A nanobody against a Cleopatravirinae tail fiber protein

A phenylalanine on one helix of the tail fiber protein from Cleopatravirinae offers its aromatic ring to a binder. Polar side chains line the same helix, and a loop and an exposed strand edge lie nearby. The binder here is a nanobody of 115 residues.

Target sequence: MISIDQVPVELSKAKGKLDNAKSDLSAFDLNAPVDKVKVFIDCIDGWVLVEHAVLRALLVDEVNKAQAAFDELDELNTLLNNTLNDALKGK

Starting nanobody: EVQLVESGGGLVQAGESLRLSCAASGSISSNASMGWYRQPPGKQREGVAAIISGKIIKYAESVKGRFAISKANAKNTVYLQMNSLRPEDTAVYYCKVSQGADDYWGQGTQVTVSS

Computed backbone of the complex, before any changes:
Amino acid sequence: MISIDQVPVELSKAKGKLDNAKSDLSAFDLNAPVDKVKVFIDCIDGWVLVEHAVLRALLVDEVNKAQAAFDELDELNTLLNNTLNDALKGK
Amino acid sequence: EVQLVESGGGLVQAGESLRLSCAASGSISSNASMGWYRQPPGKQREGVAAIISGKIIKYAESVKGRFAISKANAKNTVYLQMNSLRPEDTAVYYCKVSQGADDYWGQGTQVTVSS
């Protein structure tokens, strides 16, 4: 749970995460599909081979999750700004 | 603002090796996607190798096992080691960096492989 004064910061972070996820998927799609793709896994400190389709589905899922998180914060930020504007106009 | 400078191209004989470098100036995230593309004479630009978010390495099938992409984060530099070069590898090689909504391209470096 975040405080109201952190909403603009969290929105900016969510935008960055969304843009990065989209960039990763776009870079992944620039080459023709291959059988397997090499991925570094932090917890084993090593490289593994993953099927192209499986990895692509994970990248699409990351875009979808980041989009949903951004949209939620964007709606909240808009609501907060509208409420502040109404209060300042004496509503 | 990011500027990319490729270097290391040249004329070599088939079977020899070259190492391309792409130095990025400006602010580059360690999670930026970086890659190499090439345009053979009279053909469209094609992807060669990419490091995506620093964790995913993808190669074109035609270069797999012969080329190796690597990144030096401390220098904001991506490398392409090209071994067992063939005449069909002749092309202008371009570096690309993608970060957030932005794509950056280098000016290209010529690689010519004579038989």

All structures and binding outcomes below are computational estimates, with no measurement behind them. Each mutant is made from, and compared with, the best design so far, called the parent. Mutations are always in the nanobody, and numbering is sequential along each chain rather than by an antibody scheme.

At the start, the nanobody's CDR2 loop lays Ile52 and Ile56 against that phenylalanine, target Phe28, and pairs its backbone with the target strand at Lys38 and Phe40. CDR1 reaches target Asp24, and CDR3 reaches target Asn20.

What does Lys58Ala do in CDR2?

Prediction: Affinity increases greatly, and this mutant becomes the parent. The lysine lay against target Phe28 and hydrogen-bonded to target His52 and the backbone of Phe28 and Asn31, whereas alanine only grazes the area. The nanobody shifts, giving up the contacts of Tyr37, Gly47 and Ser53 with target Leu30, Asn31 and Asp24, respectively. In exchange, the backbones of Ile57 and Tyr59 bond to target Asn31, and Ile57 rests against target Lys38. The long lysine, for all its bonds, may have held CDR2 away from a better fit.

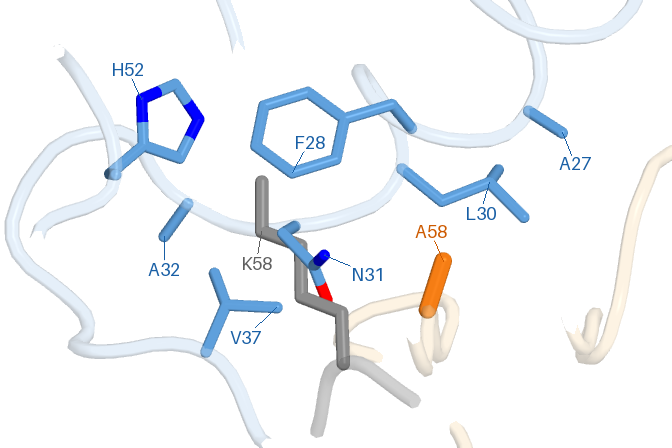
Lys58Ala near target Phe28, Asn31 and His52, with the old side chain in gray, the new one in orange and target residues in blue. These views use one predicted model apiece and draw its polar contacts as dashes; the description keeps to bonds found in a majority of the models.

What happens with Tyr59Ser in CDR2 and Ser98Ala in CDR3 together?

Prediction: The mutant is predicted to bind more tightly, and both mutations pass into the parent. Position 59 keeps its backbone hydrogen bond to target Asn31, and position 98 still sits against target Asn20. These unchanged contacts do not explain the gain, and this pairing cannot show which mutation is responsible.

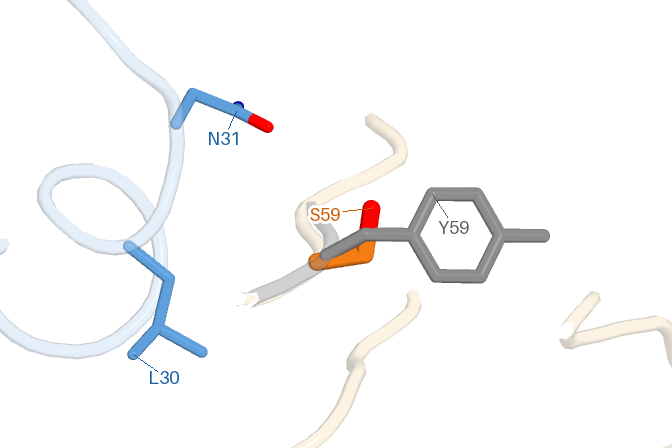
Tyr59Ser beside target Leu30 and Asn31.

How does Ser33Asp in CDR1 fare?

Prediction: It is computed to be strongly unfavorable, so the parent stands. The serine hydrogen-bonds to target Asp24, while the mutant yields no reliable model of the complex. Replacing a hydroxyl that can donate to a carboxylate with another carboxylate probably trades that bond for repulsion.

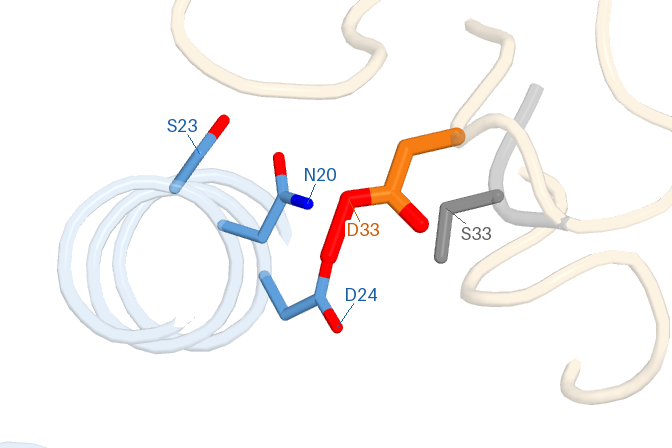
Ser33Asp with target Asn20, Ser23 and Asp24.

What is the effect of Ala50Ile in CDR2?

Prediction: Predicted affinity decreases sharply, and Ala50 stays. The alanine just brushes target Ala27, and with isoleucine the nanobody cannot be placed with confidence. A light contact need not mean spare room, and the branched side chain may simply not fit.

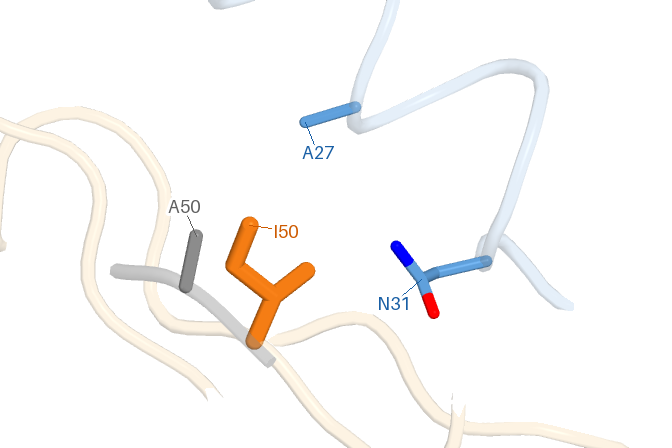
Ala50Ile near target Ala27 and Asn31.

What comes of pairing Lys55Arg with Ser59Tyr in CDR2?

Prediction: The pair is far inferior by the score and is dropped. In the parent, Lys55 lies against target Phe40 and bonds to it backbone to backbone, while the backbone of Ser59 bonds to target Asn31. The mutant has no dependable binding mode. Arginine keeps the positive charge and both new side chains are bulkier, but neither can be singled out here.

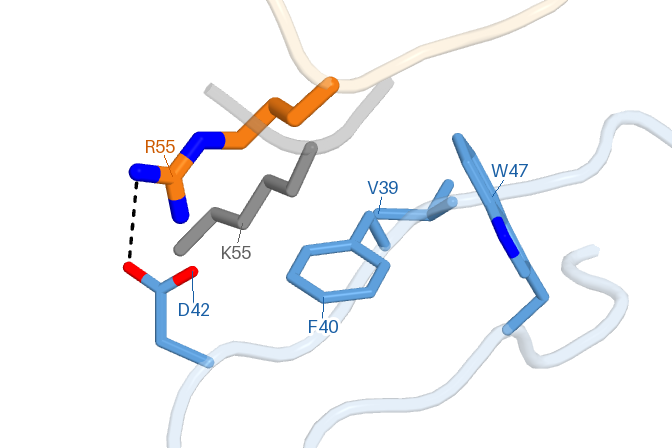
Lys55Arg with target Val39, Phe40, Asp42 and Trp47.

How does Ala98Gln in CDR3 affect binding?

Prediction: It is predicted to diminish binding greatly, and the parent keeps its alanine. Glutamine still lies against target Asn20 and adds hydrogen bonds to that residue's backbone and to target Ser23 and Asp24. The extra bonds do not account for the result. One possibility is that burying a long, flexible amide costs more than they repay.

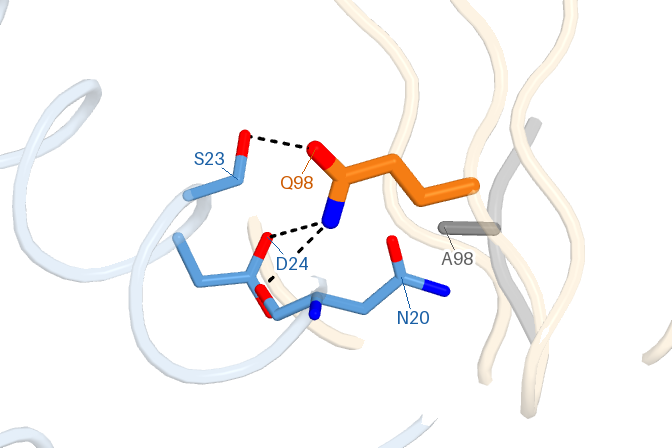
Ala98Gln facing target Asn20, Ser23 and Asp24.

What does Ser59Tyr do by itself?

Prediction: This mutant is predicted to bind much more weakly and is set aside. The backbone bond to target Asn31 is present with either residue, so the contacts give no reason. Still, the comparison isolates position 59: with Ala98 in place, serine is favored over tyrosine. The tyrosine could also suffice to explain the loss seen alongside Lys55Arg.

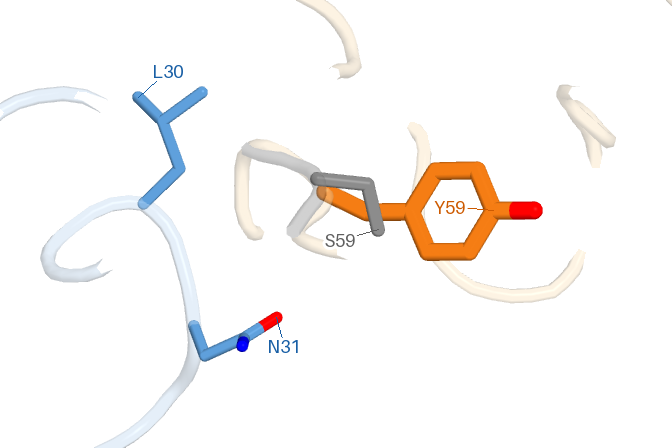
Ser59Tyr next to target Leu30 and Asn31.

What follows from Ile57Met in CDR2?

Prediction: Computed affinity is about the same, and Ile57 is retained. Methionine preserves the backbone bonds to target Asn31 and Lys38 and the packing against target Lys38 and Trp47. Either nonpolar side chain seems able to cover the indole ring and the lysine's hydrocarbon stem.

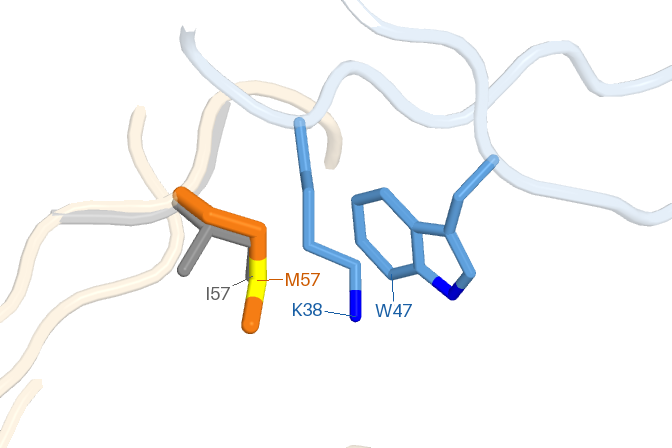
Ile57Met against target Lys38 and Trp47.

How do Ala58Phe in CDR2 and Lys96Asn in CDR3 perform together?

Prediction: The combination is computed to be highly unfavorable, leaving the parent as it is. Ala58 lightly touches target Ala27, Phe28 and Asn31, and Lys96 hydrogen-bonds to target Ser23. No trustworthy pose emerges for the mutant. The ring may crowd the target, or the shorter asparagine may fall short of Ser23, or both.

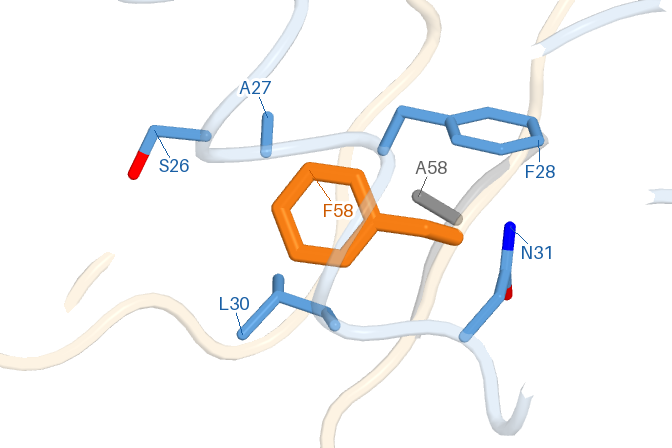
Ala58Phe, laid onto the parent's pose, near target Ala27, Phe28, Leu30 and Asn31.

What about Asp103Thr in CDR3?

Prediction: Predicted binding is essentially unchanged, and the mutation is not adopted. The aspartate scarcely meets target Asn20, whereas threonine hydrogen-bonds to it. At the rim of an interface, such a bond may do little more than replace one with water.

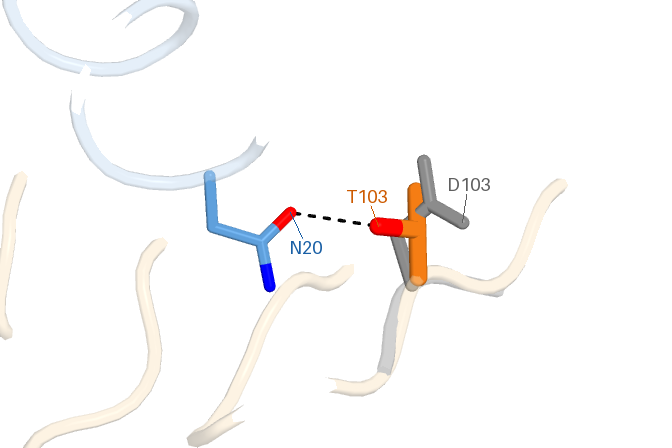
Asp103Thr beside target Asn20.

What results from Ser33Ala in CDR1 with Ser53Tyr in CDR2?

Prediction: Predicted affinity decreases steeply, so both serines remain. Ser33 hydrogen-bonds to target Asp24 and Ser53 skims the same residue, but the mutant gives no credible complex. Alanine cannot supply that bond, and tyrosine brings a large ring close by. Either could be the cause.

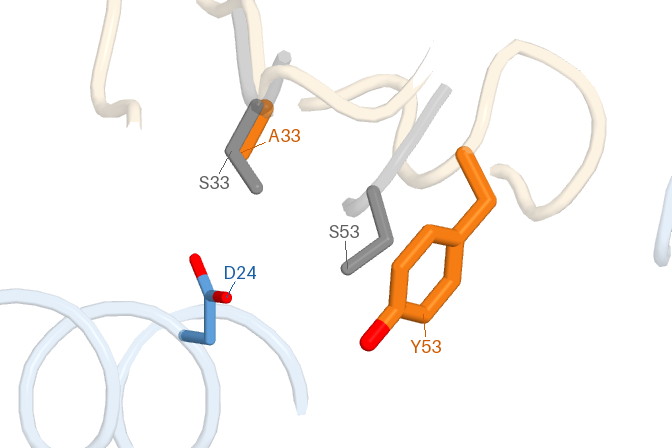
Ser53Tyr and Ser33Ala, laid onto the parent's pose, around target Asp24.

How does the nanobody respond to Gly100Ile in CDR3?

Prediction: It is predicted to bind far more weakly, and Gly100 is kept. The glycine backbone bonds to target Asn20, and with isoleucine the pose becomes uncertain. Glycine permits close approach and backbone angles that a branched residue resists, and this loop may depend on either.

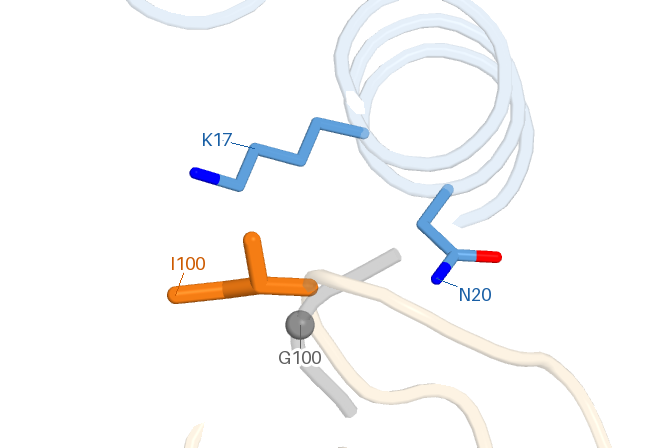
Gly100Ile, laid onto the parent's pose, by target Lys17 and Asn20.

What does Asp102Asn in CDR3 change?

Prediction: The mutant is inferior by the score and goes no further. Both residues bond to target Asn20 through their backbone, so the contacts leave the loss unexplained. The negative charge might complement target Lys13 and Lys17 on that helix, though no salt bridge is seen.

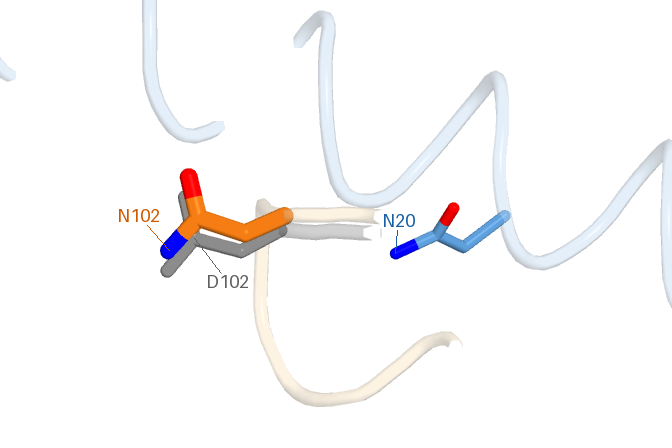
Asp102Asn near target Asn20.

What is the result of Ala58Ile in CDR2 plus Ala101Pro in CDR3?

Prediction: Together they are predicted to diminish binding severely, and neither is kept. Ile58 packs against target Phe28, Leu30, Val34 and Val37, while position 101 leaves target Lys13 and Gly16 for Asp19. The nanobody shifts, gaining a Ser53 hydrogen bond to target Asp24 and a Lys55 salt bridge to target Asp42. It loses the Ser33 bond to target Asp24, the Ile57 bond to target Asn31 and the packing of Lys55 on target Phe40. This partly resembles the starting arrangement, hinting that bulk at 58 displaces CDR2, although the proline may contribute.

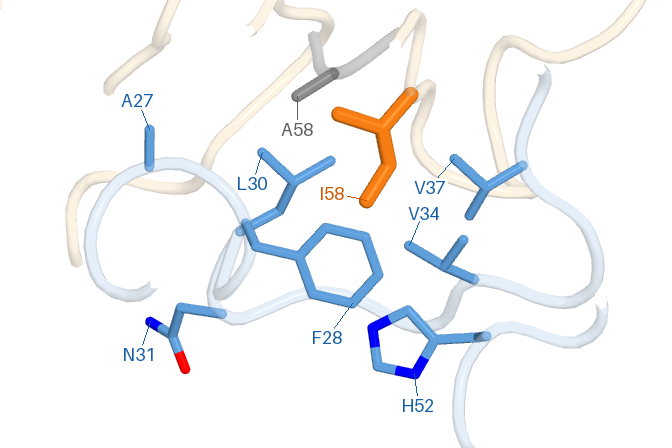
Ala58Ile among target Phe28, Leu30, Val34 and Val37.

What happens when Ala58Tyr in CDR2 joins Gly100Tyr in CDR3?

Prediction: The pair is computed to be very unfavorable, and the parent carries on. Rings replace small residues that sit close to target Phe28 and Asn20, respectively, and no convincing pose is found. Crowding would fit the other mutants enlarged at these positions, but the blame cannot be divided.

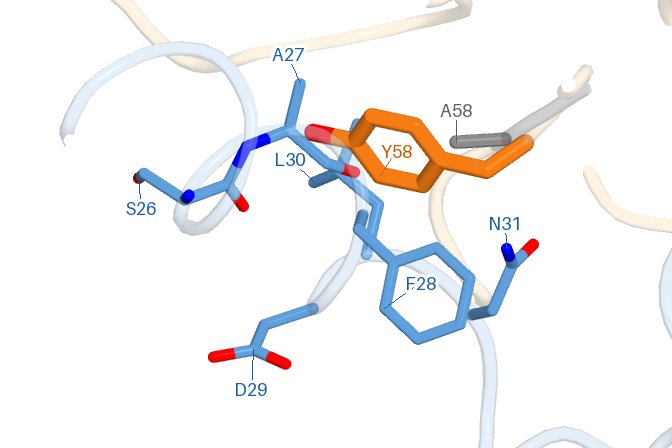
Ala58Tyr, laid onto the parent's pose, near target Ala27, Phe28, Leu30 and Asn31.

How does Ser59Tyr in CDR2 fare with Ala101Gly in CDR3?

Prediction: Predicted affinity decreases, and the parent is unchanged. Tyr59 lacks the backbone bond to target Asn31 and only grazes target Leu30, Pro33 and Val34. Gly101 swaps the alanine's packing on target Lys13 and Gly16 for backbone bonds to target Asp19 and Ser23, while Gly100 and Asp102 let go of target Asn20. Ser53 bonds to target Asp24, and Lys55 trades its packing on target Phe40 for a salt bridge to Asp42. The loss is milder than with Ser59Tyr alone, so glycine may partly compensate by letting CDR3 resettle.

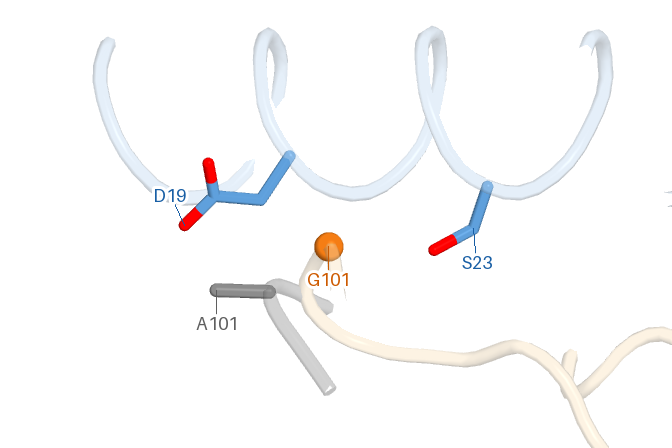
Ala101Gly, with the parent laid onto the new pose, near target Asp19 and Ser23.

The best design overall carries Lys58Ala, Tyr59Ser and Ser98Ala. It has a confidently modelled interface and is predicted to bind much more tightly than the starting nanobody.

Final nanobody: EVQLVESGGGLVQAGESLRLSCAASGSISSNASMGWYRQPPGKQREGVAAIISGKIIASAESVKGRFAISKANAKNTVYLQMNSLRPEDTAVYYCKVAQGADDYWGQGTQVTVSS

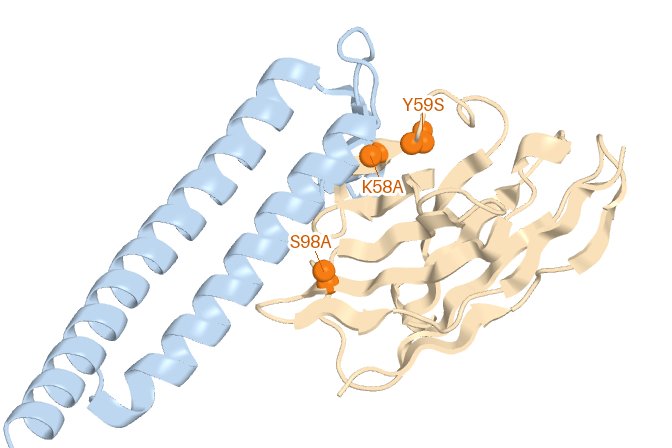
The whole final complex, with the target in pale blue, the nanobody in pale orange and side chains that differ from the start as orange spheres.

For this target, the predictions favor nonpolar cover and close backbone contact. Ile52 and Ile56 cover target Phe28, and isoleucine or methionine at 57 lies on target Lys38 and Trp47. The backbones of 55 and 57 pair with the target strand, and those of 57 and 59 bond to target Asn31, with alanine at 58 and serine at 59 preferred. Framework Lys64 also bonds to target Asn31 and forms a salt bridge with target Asp35, though no mutant tests it.

Along the helix, the favored design offers the Ser33 hydroxyl to target Asp24, Lys96 to target Ser23 and Ala101 to target Lys13 and Gly16. Around target Asn20 it places a small residue at 98, glycine at 100 and aspartate at 102, while 103 accepts aspartate or threonine. The predictions argue against an acid at 33, tyrosine at 59 and added bulk at 50, 98, 100 and probably 58. Extra side-chain hydrogen bonds are no sure guide to higher predicted affinity here.